Target, an HTH cro/C1-type domain-containing protein from Anaeromassilibacillus: MKDKVTRDLLRMCQNFRRLRRERGISLEELSKNTLVEESLLQCLEADDVPDAFDVEQFCRMCEYFQIRPSEAFQEPKEANSDRNG

Starting binder, a 125-residue nanobody (VHH): QVQLQESGGGLVQAGGSLRLSCAASGRTDNLLAMGWFRQAPGKEREFVAAILWFIDLTKYVDSVKGRFTISRDNSKNTVYLEMNSLKPEDTAVYYCGANDDYETPLLPRSEPDYWGQGTQVTVSS

Folding the sequences together gives this model.
Amino acid sequence: MKDKVTRDLLRMCQNFRRLRRERGISLEELSKNTLVEESLLQCLEADDVPDAFDVEQFCRMCEYFQIRPSEAFQEPKEANSDRNG
Amino acid sequence: QVQLQESGGGLVQAGGSLRLSCAASGRTDNLLAMGWFRQAPGKEREFVAAILWFIDLTKYVDSVKGRFTISRDNSKNTVYLEMNSLKPEDTAVYYCGANDDYETPLLPRSEPDYWGQGTQVTVSS
Repeated sequence: MKDKVTRDLLRMCQNFRRLRRERGISLEELSKNTLVEESLLQCLEADDVPDAFDVEQFCRMCEYFQIRPSEAFQEPKEANSDRNG
Repeated sequence: QVQLQESGGGLVQAGGSLRLSCAASGRTDNLLAMGWFRQAPGKEREFVAAILWFIDLTKYVDSVKGRFTISRDNSKNTVYLEMNSLKPEDTAVYYCGANDDYETPLLPRSEPDYWGQGTQVTVSS
């Protein structure tokens, strides 16, 4: 397993999941607004990033959540996030 | 603000391999993604491959999957396109493109913020 890549992808999943839940967005609503298949979103919710998830879909998620792409990977600097779980 | 310089193009026989390089210079601290596009004579420029600058998340156009590999070397501010099993249909001018973190959508969805000058790849039968 590639440690750095796996760690960064896990952080991405955690951040997208937190943002969705904090804003009260269903997976169905997220899918409609990002054009990411709901099945892929379910994988991300489970910390699984399948090969079908790509750069374009990543960008659509960031646009929807109104975050810069780099913020999807940030750890200690996430504002108002209770990431220490 | 960012300048891109391609190299590595040339003439190769079908089935052969080439590696393209694209070196970035200038204000590279905010690069988000780099990628490759190509334009054959009389056709529109088309997306080939992209990679995020800070993580190996990639995308390829279907016609090159399994044959081309995009990679990056952040210490050299360079992205590479390793092209294997080349076909005459791959003949085109290949352009490097880049986006930074703050301004535009990622390369597969829109025009890059920055372009290189292009490098010719010709695949003979």

The site comprised helical target residues, including Asp8, Leu9, Val55, Phe58, Glu63, Pro69, Ser70 and Phe73, and loop residues such as Phe53, Asp54 and Arg68. At the start, the binder's CDR2 covered a largely hydrophobic patch, while CDR3 met a more polar stretch and CDR1 touched target Pro69. Residues are numbered sequentially along each chain, not by an antibody scheme. All structures and outcomes here were computed, and none was measured in a laboratory. Each trial mutated the best design so far, called the template, and was compared with it.

In trial 1, Arg109 to Ile in CDR3 was predicted to be neutral. The arginine had formed a salt bridge with target Glu63 but also lay near the like charge of target Arg60, whereas isoleucine made no stable contact. Attraction and repulsion may have roughly cancelled, leaving little to lose. The starting design remained the template.

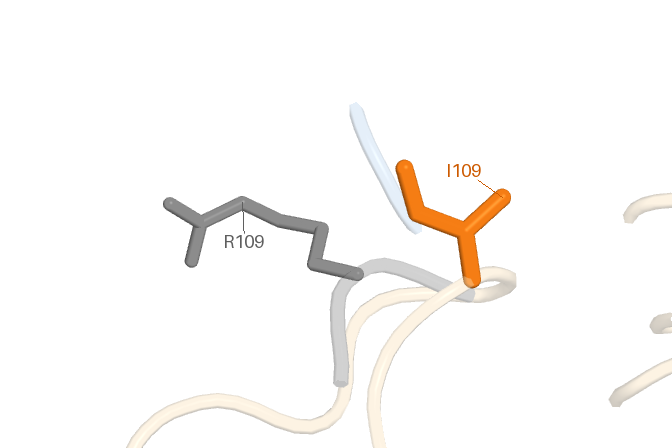
Arg109 to Ile, with the old side chain in gray and the new one in orange; target residues, blue in these close-ups, are too distant to be drawn here. Throughout, dashed lines are the polar contacts of just the one model drawn; the description keeps to bonds found in a majority of the models.

Trial 2 combined Tyr102 to Glu with Leu106 to Lys, both in CDR3, and predicted affinity was essentially unchanged. Tyrosine had rested against target Arg68, and leucine against target Val55 and Cys59, but their charged replacements only grazed the surface. Binder Pro105 and Pro108 picked up contacts with target Pro69 and Val55, respectively, so the loop may have compensated by settling differently. Neither mutation was kept.

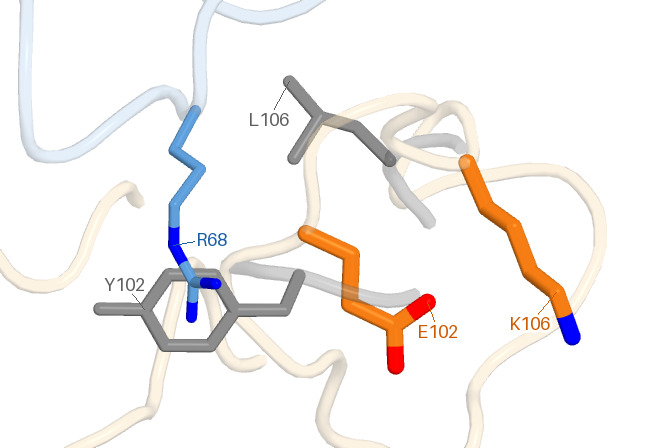
Tyr102 to Glu and Leu106 to Lys beside target Arg68, with the old binder overlaid on the new pose.

Trial 3, Leu52 to Arg together with Lys59 to Thr in CDR2, gave a predicted loss. Leu52 had lain against target Val55 and Phe58, and Lys59 had formed a salt bridge with target Asp54. The variant could not be placed reliably on the target, so its contacts were unknown. Putting a charge on a hydrophobic patch and removing an ion pair were both plausible costs, which this trial could not separate. The template was retained.

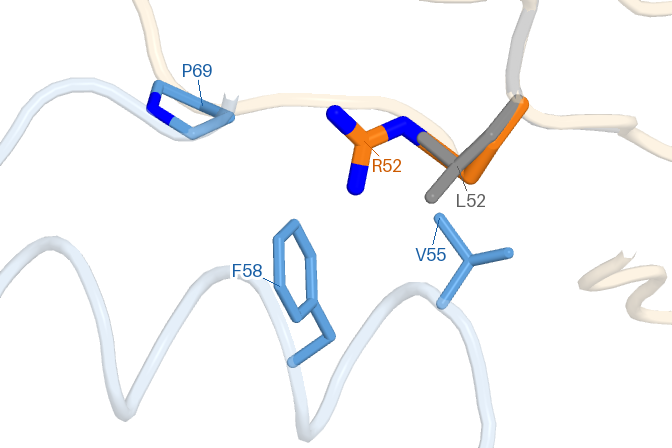
Leu52 to Arg, overlaid on the earlier pose, with target Val55, Phe58 and Pro69.

In trial 4, Phe54 to Ile in CDR2 increased predicted affinity. Phenylalanine had contacted target Phe73; isoleucine preserved that contact and also reached target Asp8. Elsewhere, binder Asp101 gained a salt bridge with target Arg68, while binder Leu52 lost touch with target Val55. The smaller, branched side chain may have let the binder sit more favorably while keeping this spot hydrophobic. The variant became the template.

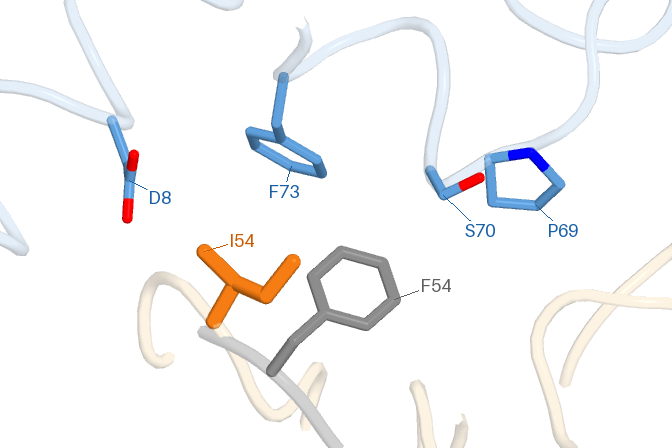
Phe54 to Ile with target Asp8, Pro69, Ser70 and Phe73.

Leu57 to Phe, the CDR2 mutation of trial 5, was predicted to be deleterious. In the template, leucine nestled among target Phe53, Asp54, Val55 and Phe58. With phenylalanine, the model found no dependable binding arrangement. Since both side chains are hydrophobic, the likelier problem was shape, with a rigid ring fitting poorly in a space that suited leucine. Leu57 was kept.

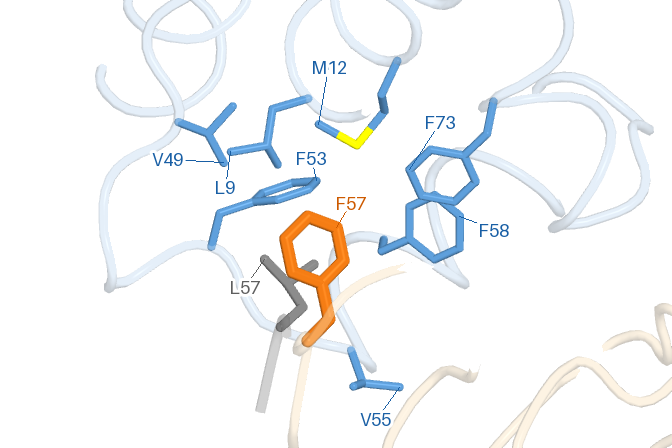
Leu57 to Phe among target Leu9, Met12, Val49, Phe53, Val55, Phe58 and Phe73.

Trial 6 changed Glu103 to Val in CDR3, with no appreciable predicted effect. Neither side chain made a persistent contact with the target, consistent with a position that lay outside the interface in this design. The mutation was not adopted.

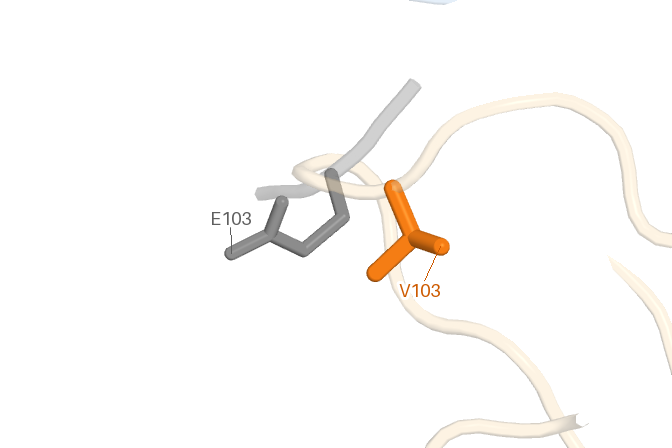
Glu103 to Val, with no target residue near enough to be drawn.

In trial 7, Ile55 to Val in the binder's CDR2 produced a predicted gain. Valine is shorter by one methylene group, yet it contacted the same target residues, Asp8, Leu9 and Phe73. In CDR3, Thr104 came against target Glu63, and Leu106 lost a contact with target Pro69. A closer fit of the smaller side chain was possible, although the contacts did not establish a cause. This variant became the template.

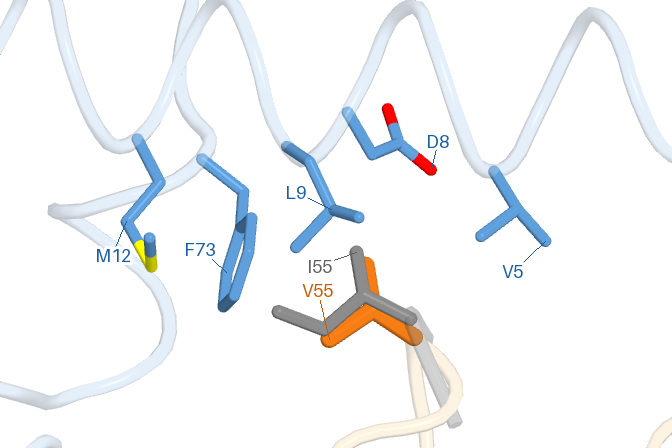
Binder Ile55 to Val with target Val5, Asp8, Leu9, Met12 and Phe73.

Trial 8 paired Leu32 to Val in CDR1 with Glu103 to Val in CDR3 and was predicted to be beneficial. Val32 maintained the leucine's contact with target Pro69. Val103 now lay against target Gln66 and Arg68, whose side chains offer nonpolar stems, whereas the glutamate had made no lasting contact. Binder Lys59 also gained a contact with target Glu56. Because Glu103 to Val alone had been neutral on an earlier template, the gain could have come from Val32, from the pair, or from Val103 in its new background. Both mutations were carried forward.

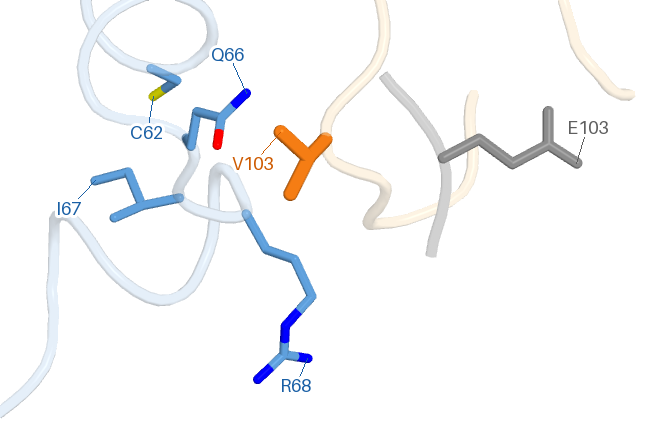
Glu103 to Val with target Cys62, Gln66, Ile67 and Arg68, the old binder overlaid on the new pose.

For trial 9, Thr104 to His in CDR3, the prediction was neutral. Threonine only brushed target Glu63 in this template, and histidine did the same. The position appeared too peripheral for the larger ring to matter, and the template was unchanged.

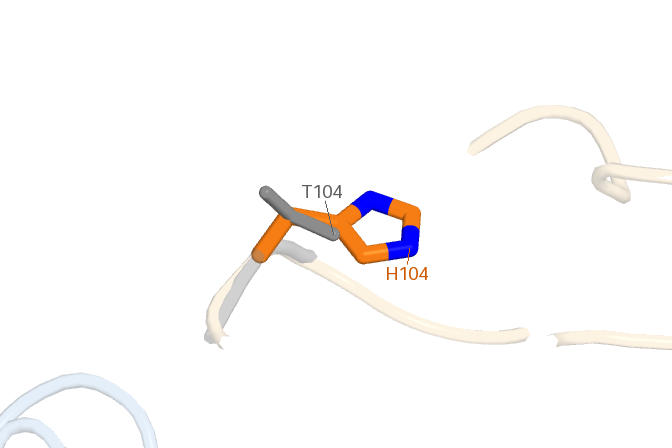
Thr104 to His, with no target residue within drawing range.

In trial 10, Pro105 to Phe and Leu107 to Phe in CDR3 together decreased predicted affinity. Proline had contacted target Glu63, but Phe105 had no steady partner. Phe107 lay against target Cys59, Arg60 and Glu63, where leucine had only skimmed target Val55 and Cys59, so added contact at one position did not ensure a better design. Losing proline may have loosened the loop, or a ring may have suited these charged neighbors poorly. Both mutations were discarded.

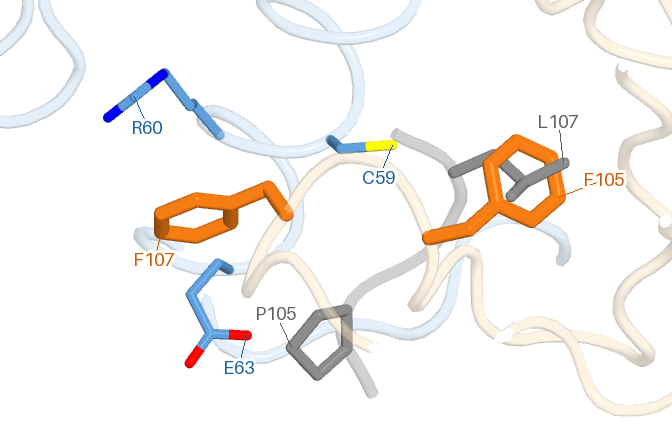
Pro105 to Phe and Leu107 to Phe with target Cys59, Arg60 and Glu63, the old binder overlaid on the new pose.

Trial 11, Leu57 to Ala with Thr58 to Ala in CDR2, caused a large predicted loss. Leu57 had filled the space by target Phe53, Val55 and Phe58, and Thr58 had made a backbone-to-backbone hydrogen bond with target Val55. The variant yielded no trustworthy model of the complex. Alanine can still form backbone hydrogen bonds but cannot fill a leucine's volume, which made position 57 the likelier cause, although the mutations were not separated. Neither was kept.

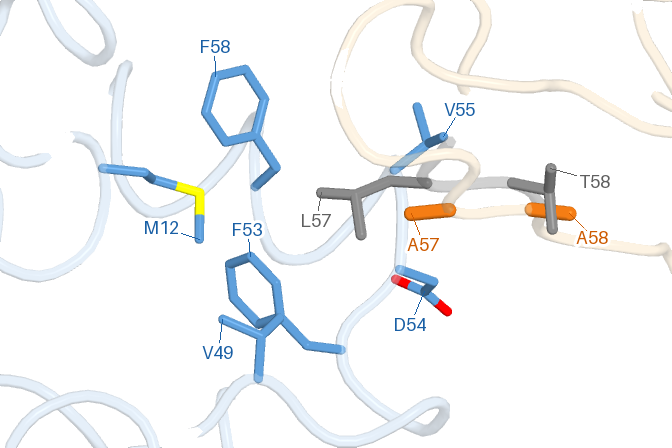
Leu57 to Ala and Thr58 to Ala with target Met12, Val49, Phe53, Asp54, Val55 and Phe58.

Trial 12 introduced Ile54 to Tyr in CDR2 and Asp101 to Leu in CDR3, a combination predicted to be strongly deleterious. Ile54 had contacted target Asp8 and Phe73. Asp101 had formed a salt bridge with target Arg68 and hydrogen bonds to both the backbone and side chain of target Ser70. The variant's placement was too uncertain to interpret. A leucine side chain cannot make those polar interactions, and tyrosine restored a ring where isoleucine had outperformed phenylalanine, so either mutation may have contributed. The template stood.

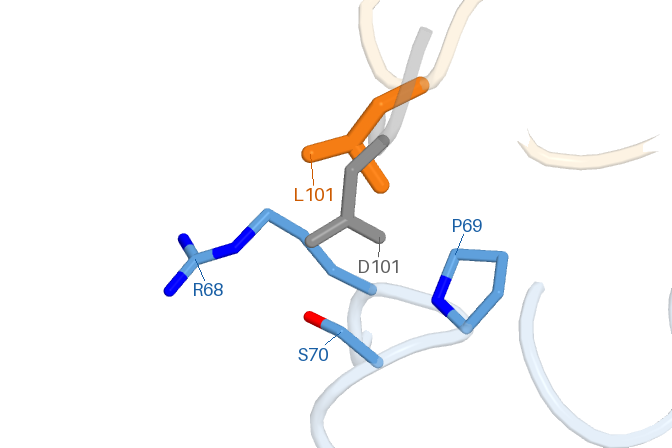
Asp101 to Leu with target Arg68, Pro69 and Ser70.

In trial 13, Thr58 to Ile in CDR2 and Glu111 to Asp in CDR3 gave a predicted gain. Ile58 made only glancing contact with target Asp54 and Val55, and the threonine's backbone hydrogen bond was no longer seen. Position 111 had no stable target contact before or after. Binder Leu52 regained its contact with target Val55, hinting at a small shift of CDR2, but the contacts did not explain the gain or assign it to either mutation. Both entered the template.

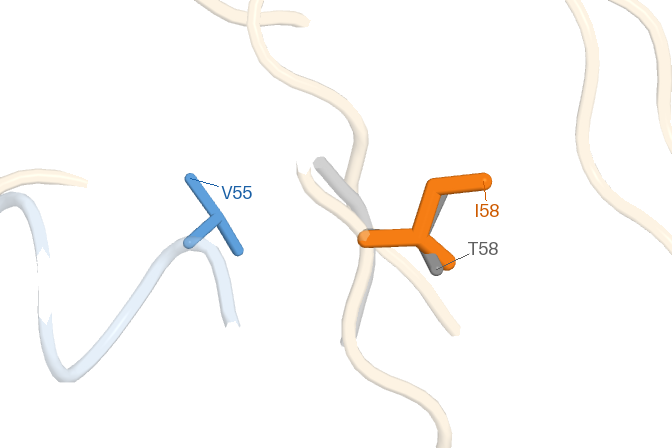
Thr58 to Ile beside target Val55.

Predicted affinity held steady in trial 14, which changed Arg109 to Ser in CDR3. Arginine had contacted target Glu56 and Arg60 and paired with target Glu63, whereas serine only grazed Glu56. The salt bridge between binder Asp101 and target Arg68 also disappeared. As with isoleucine in trial 1, relief of the repulsion from target Arg60 may have offset what was lost. Arg109 was retained.

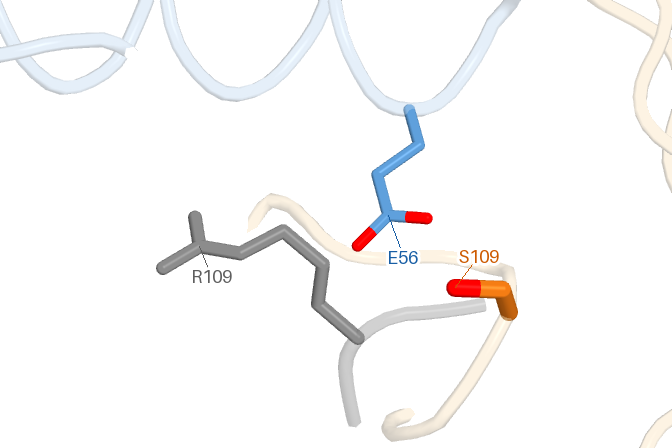
Arg109 to Ser beside target Glu56, with the old binder overlaid on the new pose.

Trial 15, Lys59 to Arg in CDR2, resulted in a predicted loss. Both side chains formed salt bridges with target Asp54 and Glu56, so the contacts did not account for the difference. Lysine's compact charged tip may have fitted between these carboxylates better than arginine's broad, flat group. The template kept its lysine.

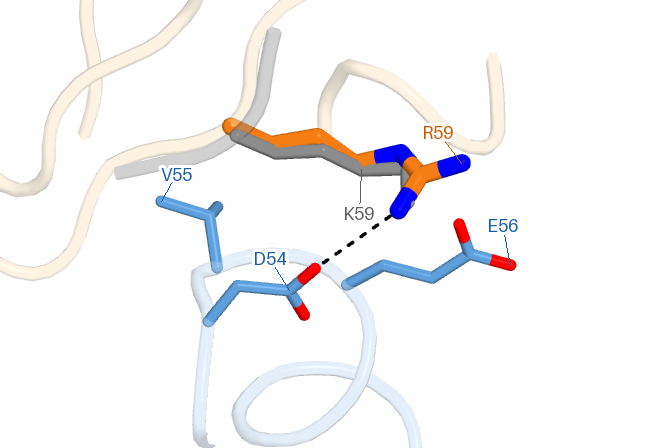
Lys59 to Arg with target Asp54, Val55 and Glu56.

In trial 16, Asp56 to Met and Lys59 to Tyr in the binder's CDR2 sharply decreased predicted affinity. Asp56 had made only marginal contact with target Val5, while Lys59 had bridged target Asp54 and Glu56. No reliable complex emerged for the variant. Losing the positive charge beside these acidic residues was a plausible cause, although an effect of methionine on the loop could not be excluded. Neither mutation was adopted.

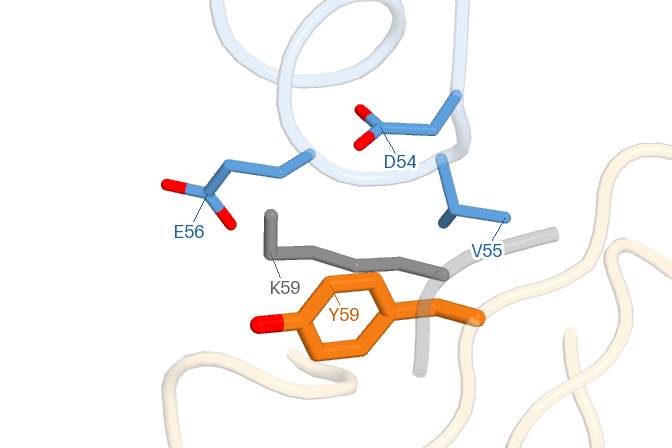
Lys59 to Tyr with target Asp54, Val55 and Glu56.

The best design overall was that of trial 13, which carried Leu32 to Val, Phe54 to Ile, Ile55 to Val, Thr58 to Ile, Glu103 to Val and Glu111 to Asp. It showed a large predicted gain over the start, and its interface was modelled with confidence.

Final binder: QVQLQESGGGLVQAGGSLRLSCAASGRTDNLVAMGWFRQAPGKEREFVAAILWIVDLIKYVDSVKGRFTISRDNSKNTVYLEMNSLKPEDTAVYYCGANDDYVTPLLPRSDPDYWGQGTQVTVSS

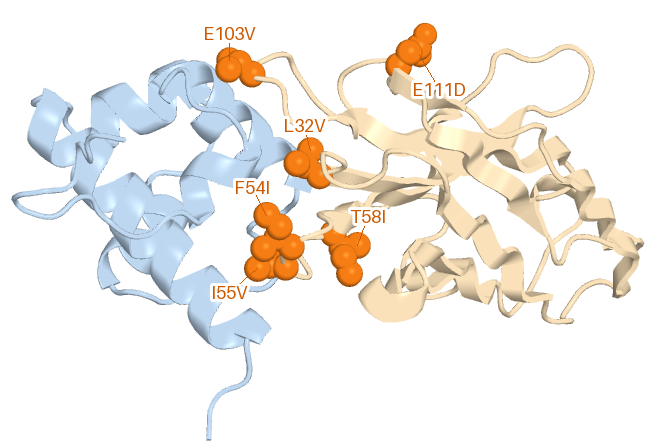
The final complex, with the target in pale blue, the binder in pale orange and the side chains that differ from the start as orange spheres.

For this target, the predictions favored moderately sized aliphatic side chains in CDR2. Binder Leu52 and Leu57 covered the patch around target Val55 and Phe58, while binder Ile54 and Val55 met target Asp8 and Phe73 and did better than their larger predecessors. The favored polar partners were binder Lys59, against target Asp54 and Glu56, and binder Asp101, against target Arg68 and Ser70, although Asp101 was never changed alone. Binder Val32 and Val103, adopted together, added nonpolar contact along target Gln66 to Pro69. Binder positions 102, 104, 106 and 109 tolerated the replacements tried. The predictions argued against aromatic rings at binder positions 54 and 57 and against even the conservative arginine at 59. On the weaker evidence of paired mutations, they also disfavored a charge at 52, alanine at 57, uncharged residues at 59, leucine at 101, and phenylalanines at 105 and 107.